Student: The target is cytokinin riboside 5'-monophosphate phosphoribohydrolase from Alphaproteobacteria, with this sequence: MIKNFKDINLCVFCGSKKGISSDYEKMSIELGKIIAKNNIKLIYGGGEEGLMGVLANSVLYNGGTVEGILPSFFPKPSFQSQLFKLTVVKNMSERKDKFIGISDAFCILPGGIGTLDEFFEIITQKQLKIHNKPIILVNWKGYWNKLMDSMIFLEKSGFFHIPIRNLFTTVEMTYEILPVVSKEIIYK

Our first template, the running best on which substitutions are made, is this 64-residue minibinder: QSLIDILASLNPNDPDEDIFVKALDSGEAEELYEILEDSDDPDLRARIFDVLARYAKYRRAARN

In silico complex, binder last:
Amino acid sequence: MIKNFKDINLCVFCGSKKGISSDYEKMSIELGKIIAKNNIKLIYGGGEEGLMGVLANSVLYNGGTVEGILPSFFPKPSFQSQLFKLTVVKNMSERKDKFIGISDAFCILPGGIGTLDEFFEIITQKQLKIHNKPIILVNWKGYWNKLMDSMIFLEKSGFFHIPIRNLFTTVEMTYEILPVVSKEIIYK
Amino acid sequence: QSLIDILASLNPNDPDEDIFVKALDSGEAEELYEILEDSDDPDLRARIFDVLARYAKYRRAARN
Repeated sequence: MIKNFKDINLCVFCGSKKGISSDYEKMSIELGKIIAKNNIKLIYGGGEEGLMGVLANSVLYNGGTVEGILPSFFPKPSFQSQLFKLTVVKNMSERKDKFIGISDAFCILPGGIGTLDEFFEIITQKQLKIHNKPIILVNWKGYWNKLMDSMIFLEKSGFFHIPIRNLFTTVEMTYEILPVVSKEIIYK
Repeated sequence: QSLIDILASLNPNDPDEDIFVKALDSGEAEELYEILEDSDDPDLRARIFDVLARYAKYRRAARN
């Protein structure tokens, strides 16, 4: 268990929209405070919209560091901070490789199709033993319950080599993320 | 009786600490995290991190 998160890169995948509840935005703001206070570097998709933008703004506002990984064909964020770094990649494949290559742990907040694409990429590569990094799924008020039910159905249908739940840990609230990461992370 | 006083009266290997962790609600878990963030005592921080990681595990197992 690590006691100090300095030099830890936490990659967060979340919605490019804010969703239907103000609580999603509050969750992103609180996670941003937690990341900044613990000297963690946020790795994220590089956008300014939705929960992504809320999270990045919260980290920067609280004096934390942020790196965005953005495809060259997406609009660039307008953040005016020396704590913000933008890494531009040429395609989505390079973007996924960069996320996995530079991150020490992954956290999944509520989101849509892009969030699911990113989630399935990192759990697939963990199953393939390409990495062994912690993956934290934030199941706030059961947001991911229907997804997990579907994944369990696929597992019971005989298409998984190992229990899919052994690839990630679910939590309910933002303050559970770092305790779980501290227990699961291989010291850097 | 504060959460810190209760935790200080328990031993990490004591079955009574496990009962305490299982009984925490989300508000109490959040309070422990706030105490962790305000503390620079590495032993207290490590203890609270362990308690909260166990809390997360128990809620995952006990979810209805």

Where does it sit?

Tutor: Its third and fourth helices lie against the target's N-terminus, the helix bearing I34 and N38, and the strand and helix running from E172 to K183. Every structure and binding outcome here comes from computation, not measurement.

Student: Binder R63 hydrogen-bonds to target N145 and sits near the like-charged R165. Any binding benefit from R63→D?

Tutor: None, it's a predicted liability, so the template keeps R63. The design has no reliable pose, which leaves the cause unclear.

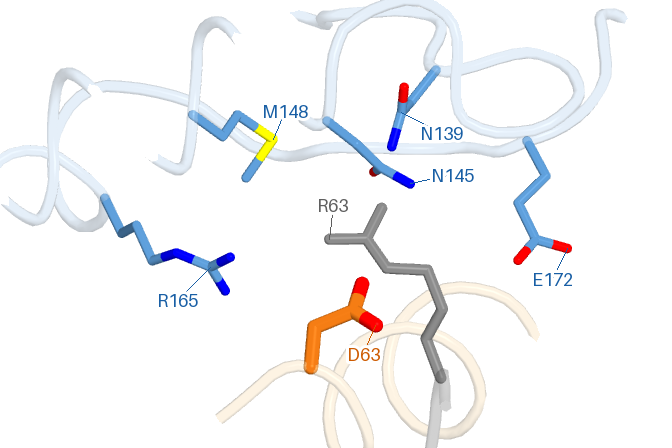
R63→D laid onto the template's pose, with the old side chain gray, the new one orange, and target residues, including N145, R165 and E172, blue. Here and below, any dashes link polar atoms that lie close in one sampled model; the description keeps to bonds found in a majority of the models.

Student: Binder F49, in helix 4, rests against target F5, L178 and P179. Would F49→L be worth keeping?

Tutor: Yes, predicted binding improves, and this becomes the template. Leucine touches target M1, K3, F5, P179 and S182, while binder R45 gains a hydrogen bond to K3's backbone. The smaller side chain probably lets the helix settle against the target's N-terminus.

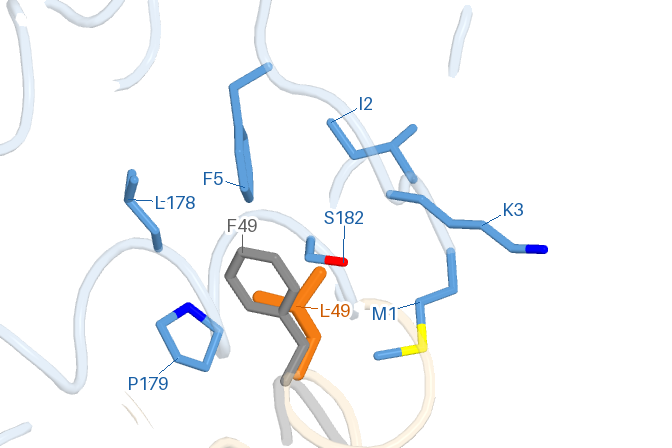
F49→L among target M1, K3, F5, L178, P179 and S182.

Student: Binder D50 touches target M1 and forms a salt bridge with K183. Does D50→Q improve recognition?

Tutor: No, predicted recognition worsens sharply, so D50 stays. Losing the charge pair may matter in this template, but without a dependable pose that is only a guess.

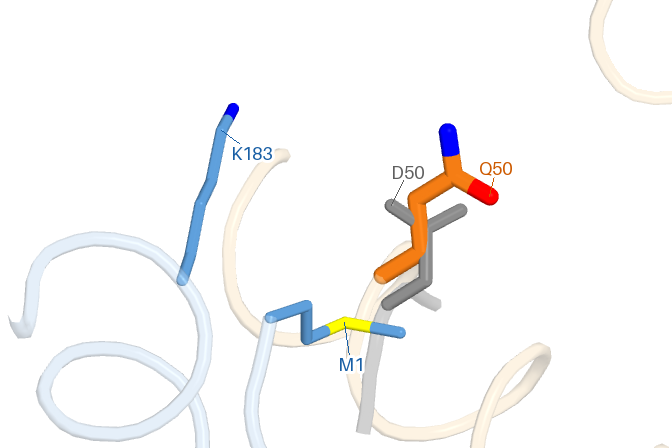
D50→Q beside target M1 and K183.

Student: Binder E30, in helix 3, lies against target Y175. Might the E30→K design bind more poorly?

Tutor: No, binding is expected to be similar, and the template is unchanged. Lysine also lies against Y175, suggesting that this contact uses the side chain's carbon stem, whichever charge is at the tip.

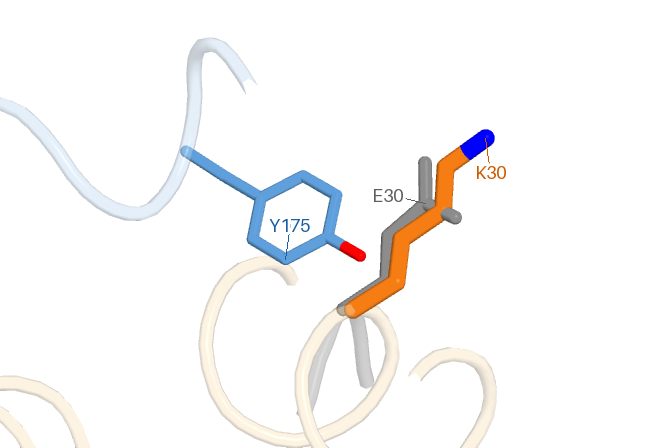
E30→K beside target Y175.

Student: In the template, binder R60 only grazes target R165 and T170. Any benefit from R60→E?

Tutor: Yes, a predicted benefit, and it is carried forward. Glutamate touches target T169 and hydrogen-bonds to both the backbone and side chain of T170. A carboxylate accepts hydrogen bonds where arginine mainly donates them, which probably suits this strand.

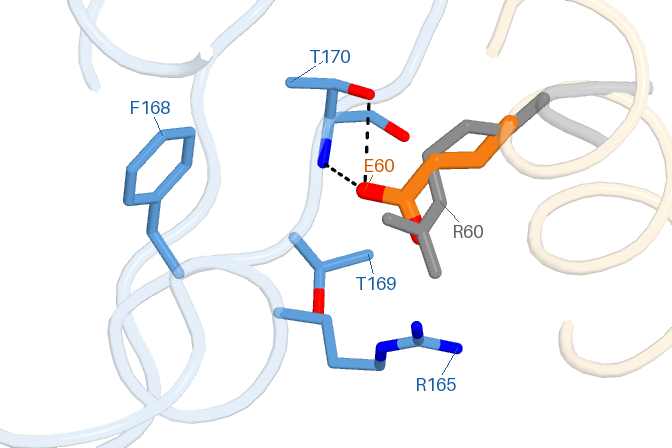
R60→E near target R165, F168, T169 and T170.

Student: In helix 3, binder S26 makes a backbone hydrogen bond to target Y175, and binder Y33 touches I34 and Y175. In helix 4, binder R54 skims target K183, and binder Y55 leans on E176. Would S26→P, Y33→F, R54→D and Y55→R together be worth keeping?

Tutor: Yes, modelled binding improves, and all four enter the template. P26 keeps the backbone bond, and F33 adds target L178 and P179 to its contacts. D54 forms a salt bridge with K183, and R55 with E176. Elsewhere, binder A29 settles against Y175 and binder R63 bonds to T170's backbone, although binder E30 now approaches the target's own E30. Better charge matching and nonpolar packing plausibly help, but no single substitution can take the credit.

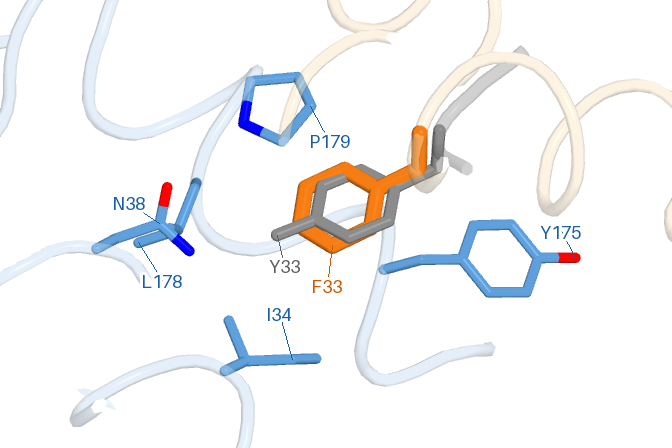
Y33→F among target I34, N38, Y175, L178 and P179.

Student: Given that contact between binder A29 and target Y175, does A29→G improve recognition?

Tutor: No, computed recognition worsens, so alanine stays. Glycine scarcely reaches Y175. Binder R55, K57 and R63 also lose polar links to target E176, T169 and T170 respectively, though binder R59 gains contacts with E172 and E176. The methyl group probably both fills space and steadies the helix.

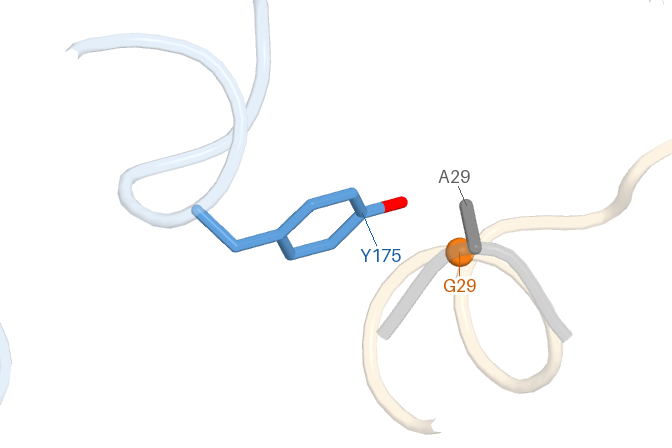
A29→G beside target Y175.

Student: Binder D25 sits in a loop with no lasting target contact. Might D25→S bind more poorly?

Tutor: No, similar binding is predicted, and the template keeps D25. Serine makes no lasting contact either, which is probably why little changes.

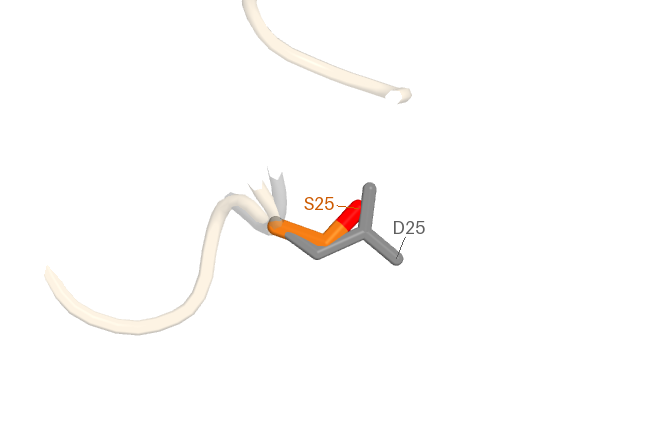
D25→S, with no target residue close enough to draw.

Student: In the present template, binder D50 still touches target M1 and pairs with K183. Any benefit from D50→Q here?

Tutor: No benefit and no harm are predicted, and D50 stays. Glutamine keeps the M1 contact but loses the salt bridge. Binder D54 now also pairs with K183, which may explain why a substitution so costly earlier is tolerated, though the templates differ elsewhere too.

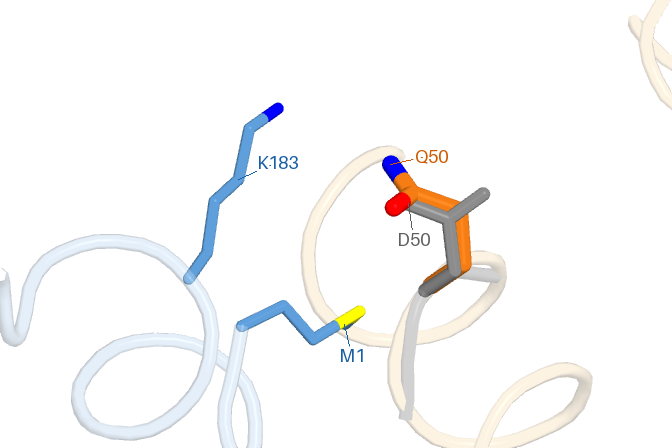
D50→Q with target M1 and K183.

Student: Binder L49 contacts target M1, K3, F5, P179 and S182. Would the reversal, L49→F, be worth keeping?

Tutor: No, predicted binding declines steeply, so leucine stays. Phenylalanine returns to target F5, L178 and P179, giving up M1, K3 and S182. Binder F33 loses L178, and binder R45 trades K3's backbone for N38. Leucine is favored in both backgrounds, which suggests that shape matters more here than bulk.

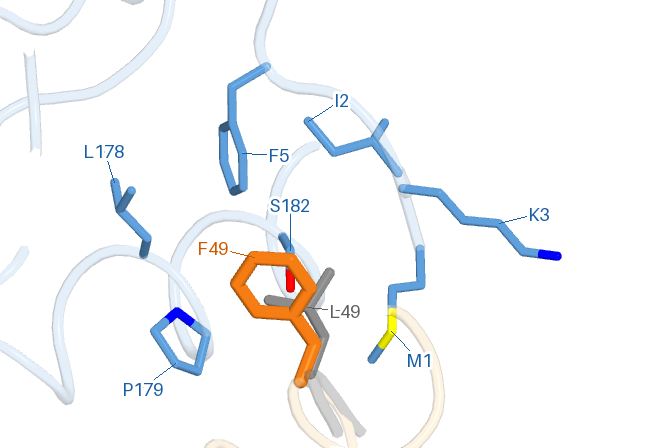
L49→F among target M1, K3, F5, L178, P179 and S182.

Student: Binder L36, in helix 3, has no consistent contact with the target. Does L36→Y improve recognition?

Tutor: No, modelled recognition is essentially unaffected, and L36 remains. Tyrosine touches and hydrogen-bonds to target N38, but binder F33 loses L178, and binder R45 and L49 lose K3. The gains and losses may cancel.

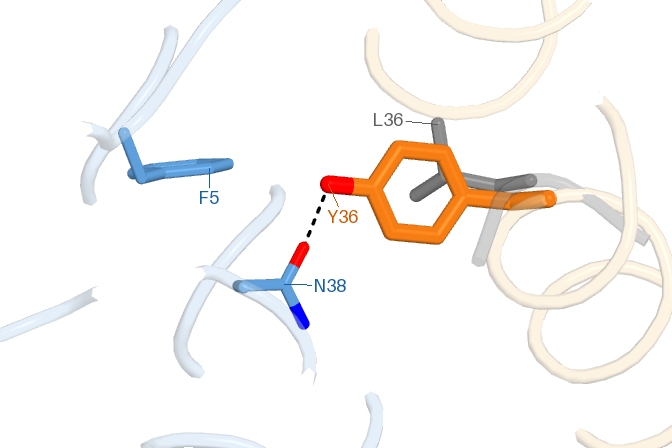
L36→Y near target F5 and N38.

Student: Binder P26 has its backbone bond to target Y175, and binder E37 touches K37 and bonds to N38. Binder E60 engages target T169 and T170, while binder R63 bonds to T170 and pairs with E172. Might a design with P26→A, E37→D, E60→K and R63→A bind more poorly?

Tutor: Yes, far poorer binding is expected, and none is adopted. No trustworthy pose emerges. Changing both partners of target T170 could release the end of helix 4, but the blame can't be divided among the four substitutions.

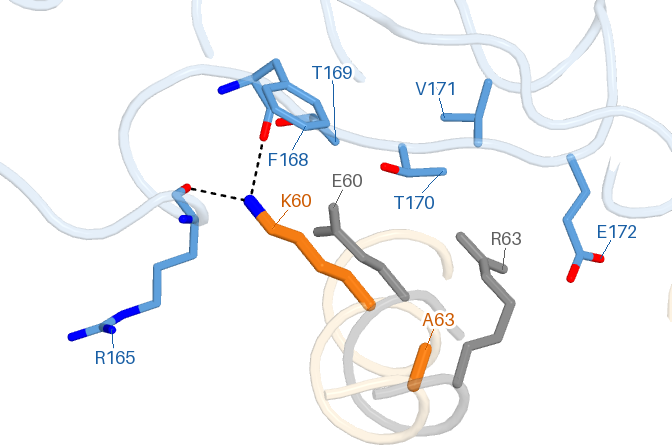
E60→K and R63→A near target R165, T169, T170 and E172.

Student: Binder A46, in helix 4, touches target K3. Any benefit from A46→V?

Tutor: The prediction shows neither benefit nor harm, so A46 stays. Valine touches the same lysine, and its extra bulk apparently finds nothing more to grip.

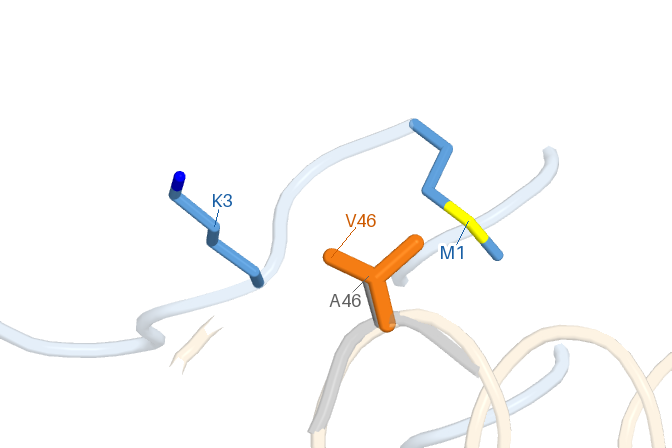
A46→V beside target M1 and K3.

Student: Binder D38, in helix 3, forms a salt bridge with target K37. Would D38→Y be worth keeping?

Tutor: No, computed binding declines, and aspartate stays. Tyrosine lies against K37 without pairing with its charge, and binder F33 loses target L178. The ring's contact seems a poor replacement for the salt bridge.

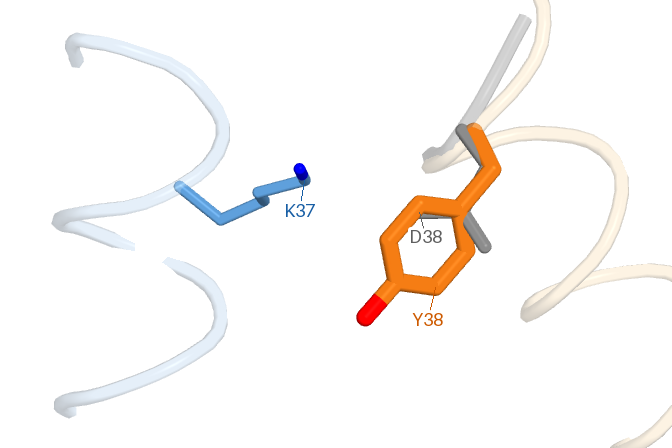
D38→Y beside target K37.

Student: Binder P26 makes that backbone hydrogen bond to target Y175. Does P26→L improve recognition?

Tutor: No, predicted recognition worsens, so proline stays. Leucine keeps the bond, but binder A29 loses its contact with Y175. That contact is also missing just before proline replaces serine, so the rigid ring may help position helix 3.

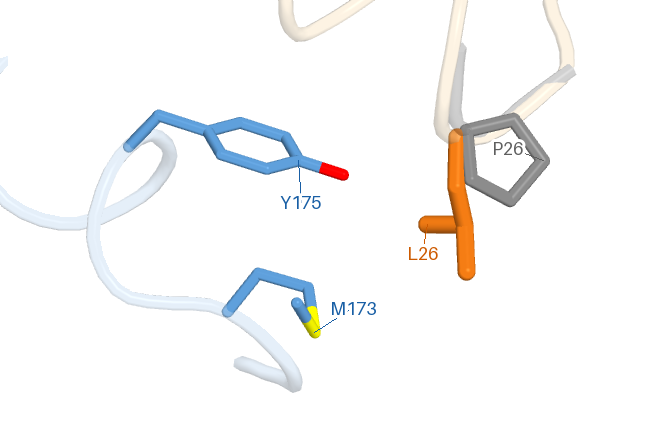
P26→L near target M173 and Y175.

Student: Which design is best overall?

Tutor: The one carrying S26→P, Y33→F, F49→L, R54→D, Y55→R and R60→E, which is predicted to bind far better than the start: QSLIDILASLNPNDPDEDIFVKALDPGEAEELFEILEDSDDPDLRARILDVLADRAKYREAARN

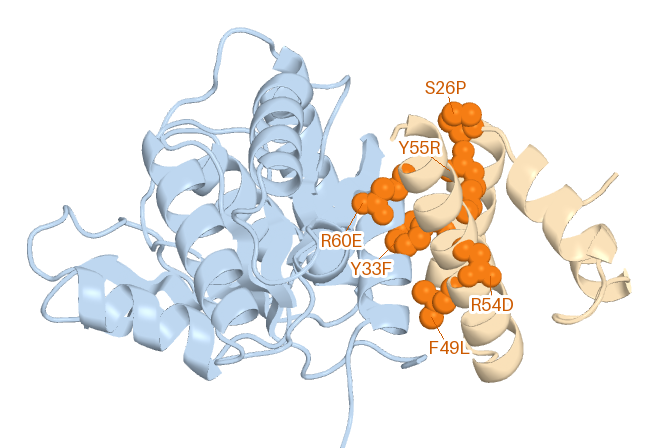
The final complex, with the target pale blue, the binder pale orange, and side chains that differ from the start as orange spheres.

Student: So what does this target want from a binder?

Tutor: The predictions favor a closely fitted nonpolar center. Binder position 49 prefers leucine, between the target's N-terminus and P179, and position 29 prefers alanine to glycine against target Y175. Proline at 26 and phenylalanine at 33 accompany them, though both arrive in a group of substitutions.

Around that center, they favor matched polar partners: glutamate at binder 60 for target T170, aspartate at 38 for target K37, and arginine at 63, which ends up beside target T170 and E172. Target K183 appears to want at least one acidic neighbor, from binder 50 or 54. Arginine at 55 complements target E176, although its separate contribution is unknown.

They argue against phenylalanine at binder 49, glycine at 29, leucine at 26, tyrosine at 38, aspartate at 63, and leaving target K183 unpaired. Binder positions 25, 30, 36 and 46 tolerate the substitutions tried, with no predicted gain.